The surface that this nanobody covered was a helical face of the lysozyme inhibitor LprI-like N-terminal domain-containing protein from Cyanophyceae, where charged and amide side chains lay among hydrophobic ones. All structures and effects described here came from computation, and none was measured in an experiment.

Target sequence: MQLAQNPNCNNPQTQSEMNICASIAYQNADRKLNQVYRQLLPKLSAARKQKLISAQQAWIKFRDSSCEFERSAFEGGSIAPMIYSNCLAAVTEQRTKDLRRYLEDSDL

Starting nanobody: QVQLQESGGGLVQPGGSLRLSCAASGSISSYFYLGWYRQPPGKQREWVATIITDDDIDYADSVKGRFAISRDNAKNTVYLQMNDLKPEDTAVYYCNAMTMSTNSWGQGTQVTVSS

Modelled complex:
């Protein structure tokens, strides 16, 4: 029986399992980012909403380019998907932290 | 990421109307932000309208009262109804779909309002 569908991400044993676990970490980070935005955007004026969306568009471009740069060091290797996913997760987690600060400050 | 294709642009006289359509290659119901932007000749792309939910719709001041954004999730299509068109509305119109981690643009459709 394969473990590849739901590995134990506290102790992955193969590169394939590590790649899957990194993908799961990114999915979780992505979900949390969208949750913060769902709380934050309704609190903003139309003008401020558009400024934040513009910043998010720039951030997506930054994230993708930064993580492609990191991945490119391992082009063609079995580790490359893990490097990319872990980078996406880390950058996304930092963005979520920054946005939570806005939400908690209440002076929107 | 979803692929977007705009249609419905064309040449129209001032005071006329057009409806732009933006067909998506996949489900738009998962997208948090759907919007229209435009790029007038020789100028930077500017925001026109956004729909986050059917109750959370915003418009740029220059189009408020004349333009209406809507969506049809069953057809995976976003619309921009443009009424009382003016020469300053002449631009390439772009559809935009976002989650907070993905950002997709169409290739644009030309709208020309000639006096």
């Amino acid at each position: 029986m394969q473990l590849a569908q739901n590995p134990n991400c506290n102790n992955p044993q193969t590169q394939s399992e590590m790649n899957i676990c990194a993908s799961i970490a990114y999915q979780n980070a992505d979900r949390k980012l969208n949750q913060v935005y769902r709380q934050l955007l309704p609190k903003l004026s139309a003008a401020r909403k558009q400024k934040l969306i513009s910043a998010q568009q720039a951030w997506i471009k930054f994230r993708d380019s930064s993580c492609e740069f990191e991945r490119s060091a391992f082009e063609g290797g079995s580790i490359a998907p893990m490097i990319y996913s872990n980078c996406l997760a880390a950058v996304t987690e930092q963005r979520t932290k920054d946005l939570r600060r806005y939400l908690e400050d209440s002076d929107l | 990421q979803v692929q977007l294709q705009e249609s419905g642009g064309g040449l129209v006289q001032p005071g006329g109307s057009l409806r732009l359509s933006c067909a998506a290659s996949g489900s738009i119901s998962s997208y948090f932000y759907l919007g229209w932007y435009r790029q007038p000749p020789g100028k930077q792309r500017e925001w026109v309208a956004t729909i986050i939910t059917d109750d959370d719709i915003d418009y740029a001041d220059s189009v408020k009262g004349r333009f209406a954004i809507s969506r049809d999730n069953a057809k995976n299509t976003v619309y921009l109804q443009m009424n009382d068109l003016k020469p300053e509305d002449t631009a390439v119109y772009y559809c935009n779909a976002m989650t907070m981690s993905t950002n997709s643009w169409g290739q644009g459709t030309q709208v020309t309002v000639s006096s």

Residues are numbered sequentially along each chain, not by an antibody scheme. At the start, the binder's CDR3 lay against target D30, L33, N34, Q56 and R63, and its CDR1 touched target R38, L41 and I53. Binder D56 and D58, in CDR2, formed salt bridges with target K49, while framework residues hydrogen-bonded to target Q50 and Q57.

The first round combined F32Y in CDR1 with T99E in CDR3 and gave a much poorer predicted binder. The tyrosine rested on target R38 and L41 as the phenylalanine had, and the glutamate gained a salt bridge to R38, so the contacts did not explain the loss.

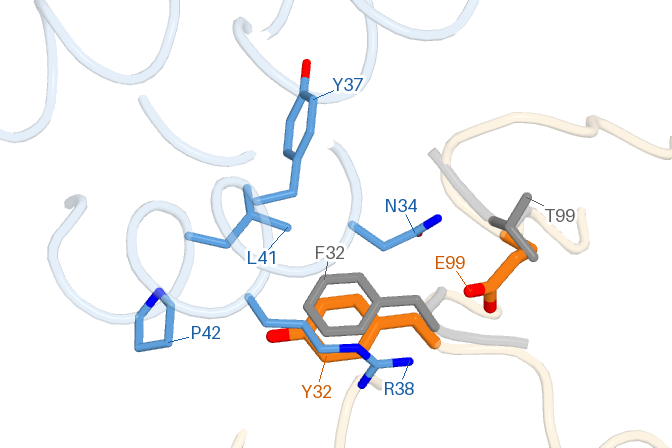
F32Y and T99E near target R38 and L41, with old side chains gray, new ones orange and target residues blue. Throughout, dashed lines are the polar contacts of just the one model drawn; the text follows the consensus of the predictions, so the two can differ.

With M100H in CDR3, the modelled interaction got stronger. Methionine had lain against target L33, N34, Y37 and I53. Histidine gave up I53 but kept the others, adding side-chain hydrogen bonds to target D30 and N34. A ring able to both pack and hydrogen-bond probably suited this partly polar patch. This became the best design so far.

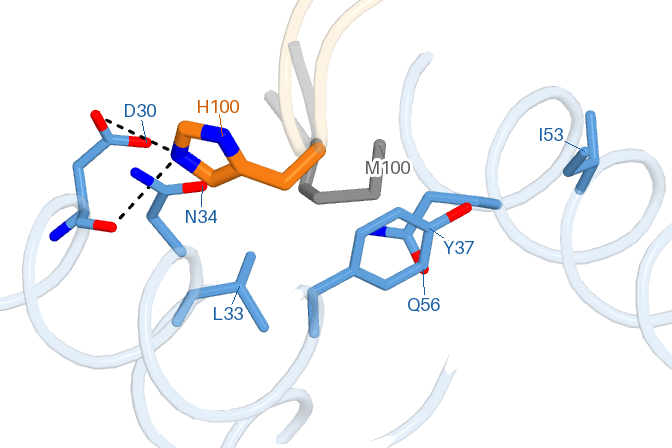
M100H among target D30, L33, N34 and Y37.

N96Y and S101Y, both in CDR3, were predicted to destabilize the complex severely. The asparagine had hydrogen-bonded to target Q57, and the serine to target D30 and, through its backbone, R63. The variant could not be placed reliably, perhaps because a bulky ring lacked room at either site.

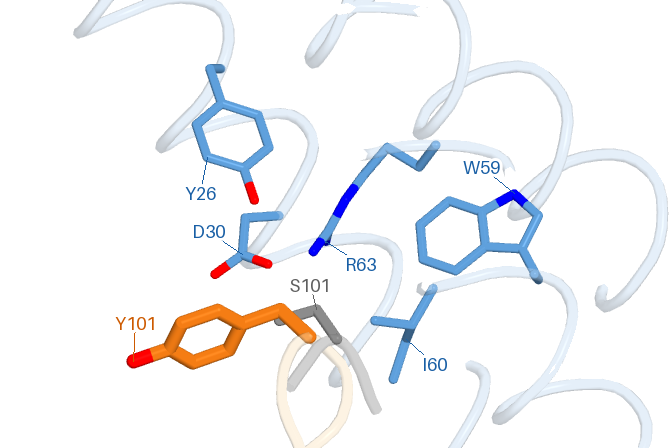
S101Y near target D30, W59 and R63.

The CDR3 pair H100R and N103G was predicted to be very harmful. It removed the histidine ring and the asparagine's contact with target Q57 and I60. No dependable binding mode emerged, so the cause stayed unclear.

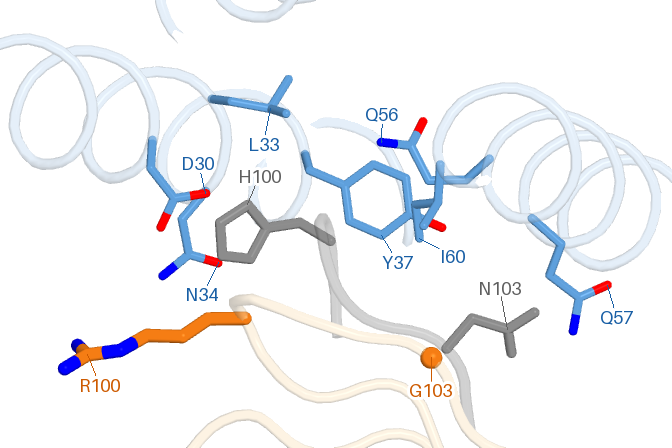
H100R and N103G, laid onto the earlier pose, near target D30, N34 and I60.

H100K with S101R likewise made a far poorer predicted binder. Both original residues had hydrogen-bonded to target D30. Positive charges might seem good partners for an aspartate, but the model settled on no trustworthy arrangement, possibly because these long side chains did not fit.

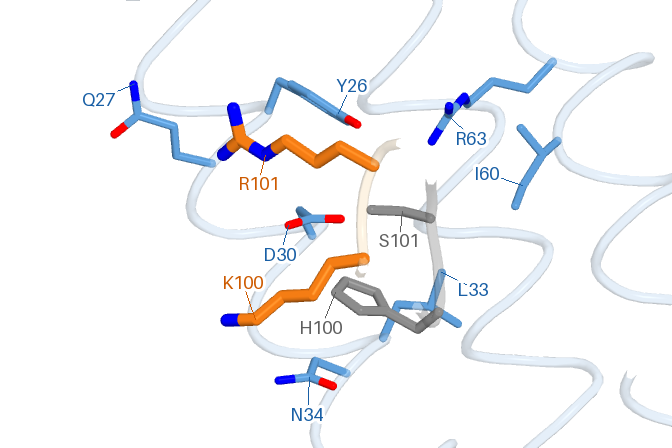
H100K and S101R, laid onto the earlier pose, near target D30 and R63.

The next round tried H100N alone, and the modelled interaction got much weaker. Asparagine still hydrogen-bonded to target D30, but lost the bond to N34 and the packing against D30 and L33. A polar group apparently did not suffice when nothing took over that packing.

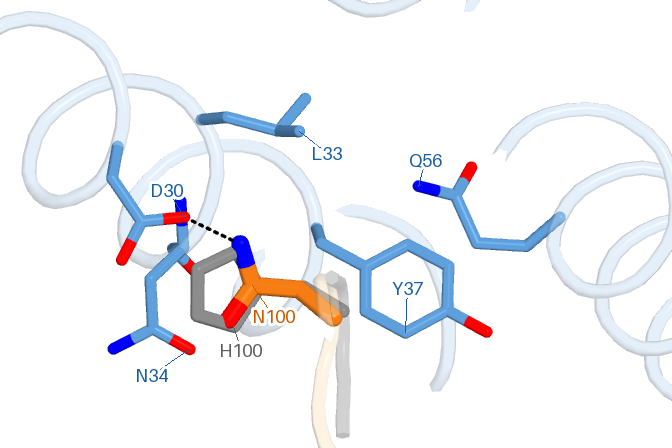
H100N beside target D30, L33 and N34.

T50R in CDR2, together with N103I, was predicted to be harmless but no help. Arginine preserved the hydrogen bond to target Q50, and isoleucine still touched target Q57 and I60. Elsewhere, binder I52 gained contact with target I53 while binder D58 lost its salt bridge, changes that may have offset each other. The M100H design stayed ahead.

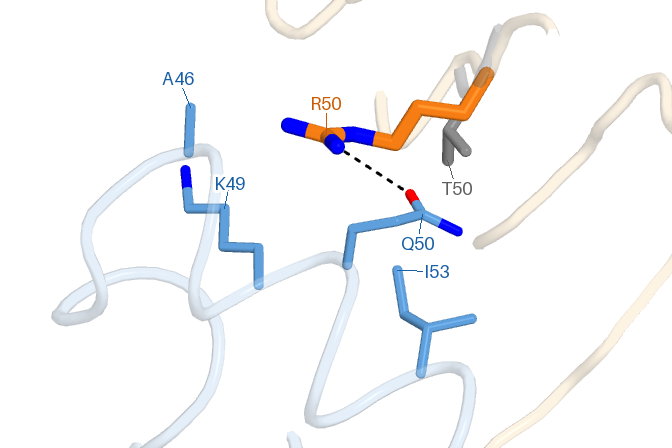
T50R near target K49, Q50 and I53.

Y33R in CDR1 and D56E in CDR2 were predicted to destabilize the complex greatly. The tyrosine had hydrogen-bonded to target Y37 and leaned on L41 and I53, and the aspartate had paired with target K49. Without a credible model of the new complex, neither substitution could be singled out.

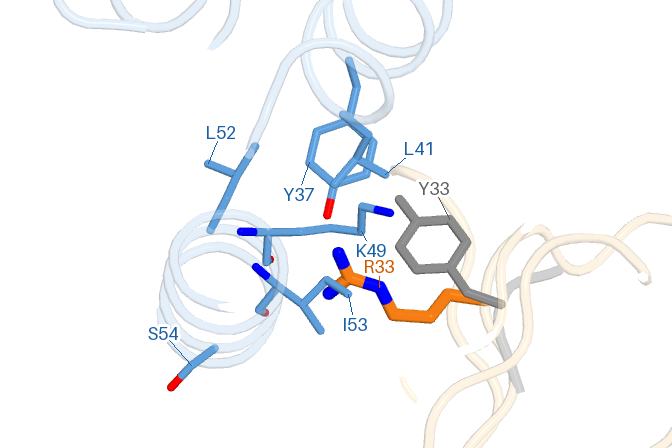
Y33R, laid onto the earlier pose, near target Y37, L41 and I53.

A much poorer predicted binder came from I52Q and D56S in CDR2. Position 52 only grazed the target before and after, whereas serine gave up the salt bridge to target K49 and found no lasting partner. The missing charge pair was the likelier cause.

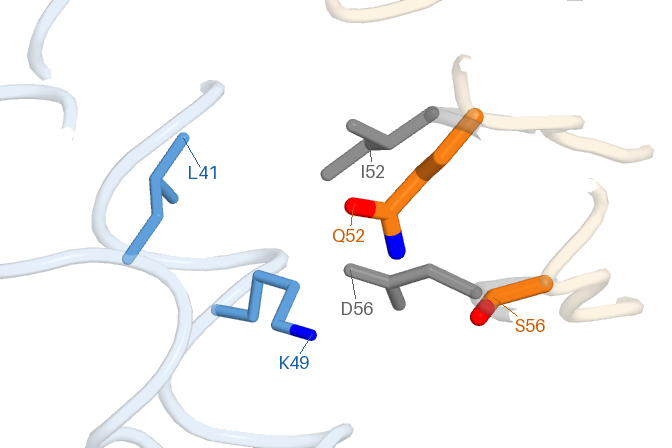
I52Q and D56S near target L41 and K49.

When H100M was joined by N103D, the modelled interaction weakened sharply. The restored methionine lacked histidine's hydrogen bonds to target D30, and the aspartate kept target Q57 but lost I60. Both losses may have contributed.

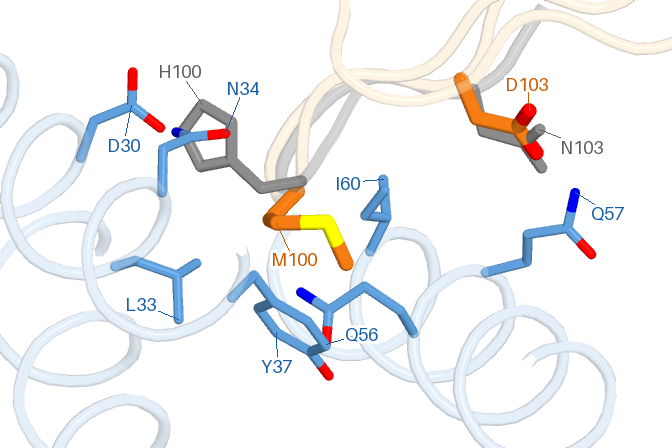
H100M and N103D near target D30, Q57 and I60.

S101P by itself was predicted to be very harmful. Proline retained the backbone bond to target R63 but had no hydroxyl for target D30, and binder H100 lost its bond to the D30 backbone. Proline's rigidity may also have distorted the loop.

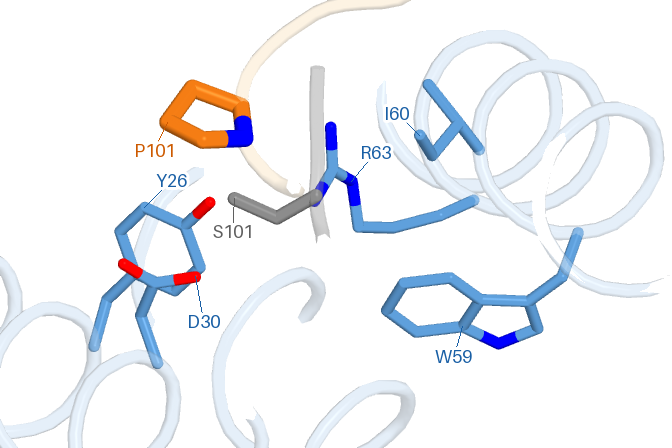
S101P near target D30 and R63.

Y33F with H100Y produced a poorer predicted binder. Phenylalanine kept target L41 and I53 but lost both packing and hydrogen bonding with target Y37. The tyrosine at 100 lay against target N34, Y37 and R38, away from D30 and L33, suggesting that the larger ring could not take histidine's place.

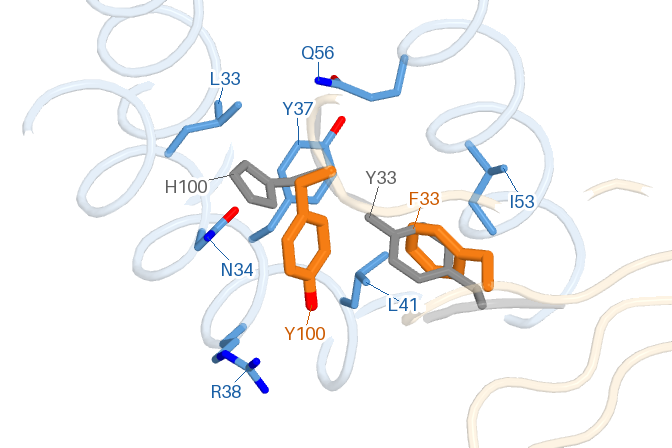
H100Y and Y33F near target N34, Y37, R38 and L41.

The pairing of H100M with T102E in CDR3 weakened the modelled interaction. Position 102 only brushed target I60 in either form, while methionine again left target D30 without a partner at 100. This agreed with the earlier direct comparison of methionine and histidine.

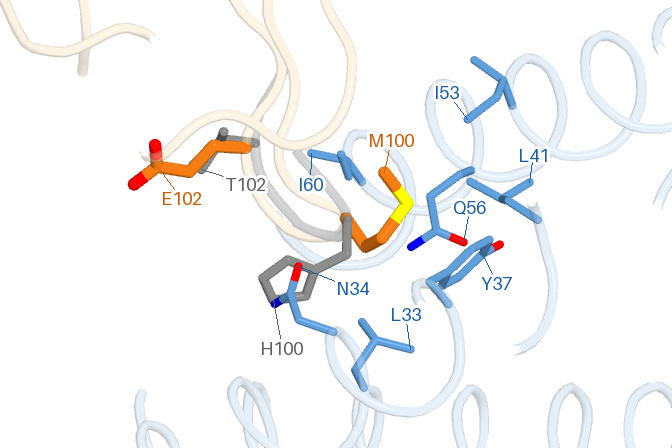
H100M and T102E near target L33, N34 and I60.

T50L left predicted binding about the same. Leucine traded the hydrogen bond to target Q50 for packing against target K49 and I53, and binder W47 also lost its bond to Q50. Nonpolar contact seemed to compensate, but the substitution was not kept.

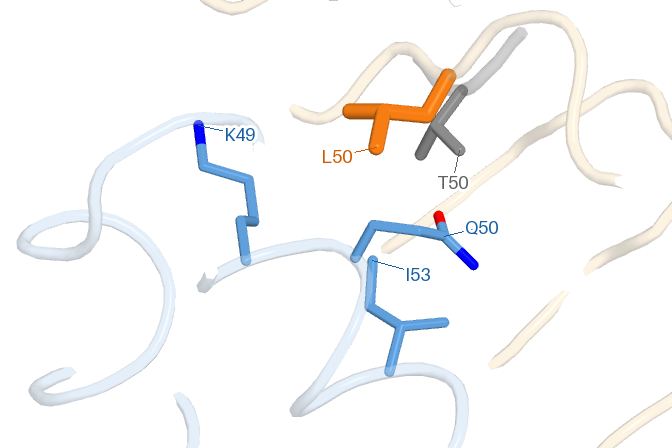
T50L beside target K49, Q50 and I53.

Y33E and T102D together gave a better predicted binder. Glutamate held the hydrogen bond to target Y37 and the packing on Y37 and L41, though not I53, while binder F32 gained contact with target R38 and L41. The aspartate scarcely reached target I60. Added negative charge may have suited the target's nearby basic residues, but no new salt bridge appeared and neither substitution was tested alone. Both were carried forward in the best design so far.

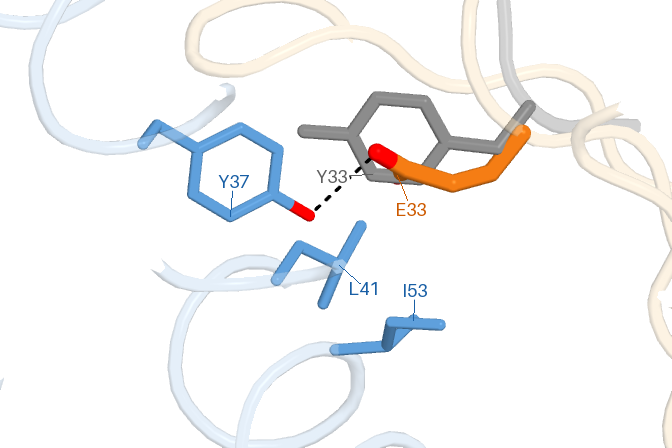
Y33E near target Y37, L41 and I53.

On this background, F32T with S101T was predicted to destabilize the complex markedly. T32 hydrogen-bonded to target R38 but lost L41. T101 kept serine's bonds and added contact with target W59. Losing the aromatic ring was a plausible cause, though the pairing left this unproven.

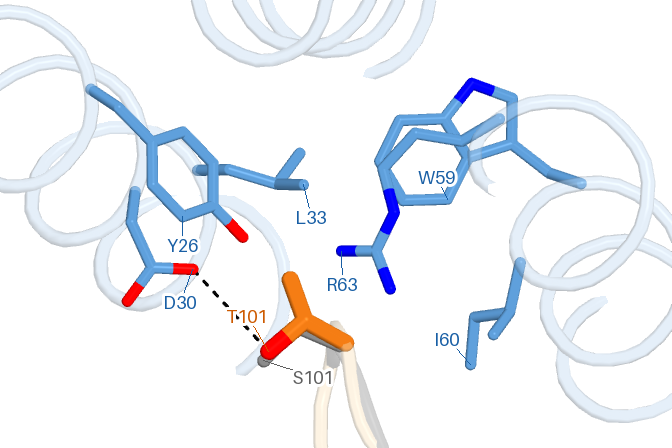
S101T near target D30, W59 and R63.

After D102N and N103H, the modelled interaction was far weaker. Position 102 stayed at the margin, and histidine touched target I60 as well as Q57. The contacts offered no explanation, although the loop had lost a negative charge.

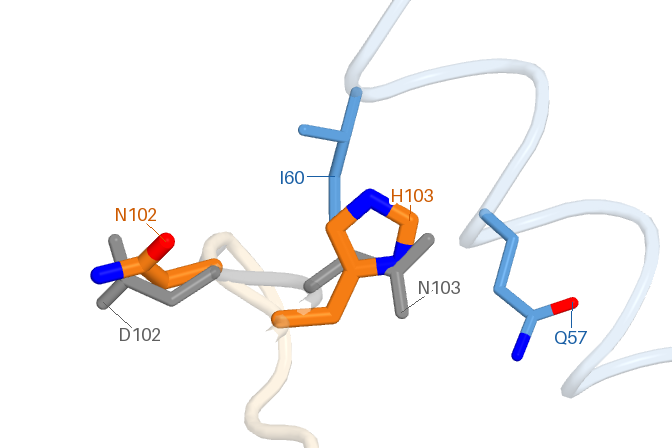
N103H and D102N near target Q57 and I60.

H100G with S101T was predicted to be helpful. Glycine made only backbone hydrogen bonds, to target N34 and Q56. Threonine now hydrogen-bonded to target D30 and N34 and packed against D30, L33 and W59, while keeping the backbone bond to R63. Removing the histidine apparently let its neighbour take over much of its role, which T101 had not done beside H100. Both substitutions were kept.

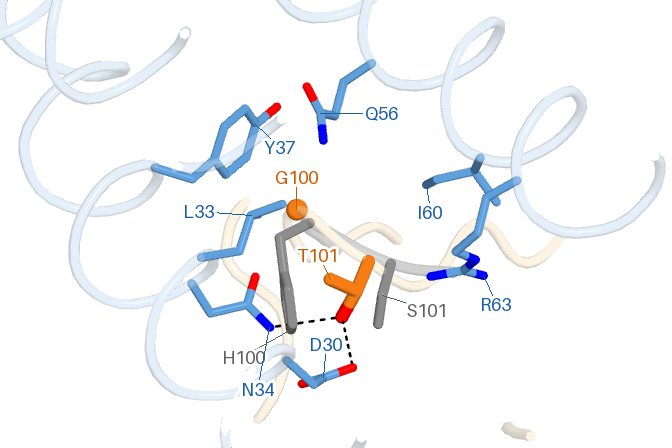
H100G and S101T among target D30, L33, N34, Q56 and R63.

That design was the best overall. It differed from the start by Y33E, M100G, S101T and T102D, and was a far better predicted binder with a confidently modelled interface.

Final nanobody: QVQLQESGGGLVQPGGSLRLSCAASGSISSYFELGWYRQPPGKQREWVATIITDDDIDYADSVKGRFAISRDNAKNTVYLQMNDLKPEDTAVYYCNAMTGTDNSWGQGTQVTVSS

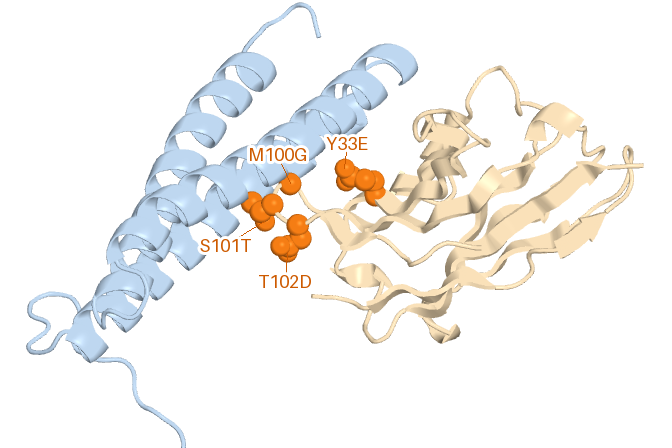
The final complex, with the target pale blue, the binder pale orange and the side chains changed from the start as orange spheres.

For this target, the predictions favored treating binder positions 100 and 101 as a unit that hydrogen-bonded to target D30 and N34, covered L33, and made backbone bonds to Q56 and R63. Histidine with serine did this, and glycine with threonine did better. They also favored phenylalanine at 32 against target Y37 and R38, a hydrogen-bonding side chain at 33 for target Y37, and aspartates at 56 and 58 facing target K49. Binder Y37, W47 and M98 stayed against target Q50, Q56 and Q57 but were never varied. Position 50 tolerated polar and nonpolar side chains.

The predictions argued against proline at 101 and against asparagine at 100 beside serine. With less certainty, since these came in pairs, they disfavored bulky or positive side chains at 100 and 101, replacing F32, and removing the charge at 56.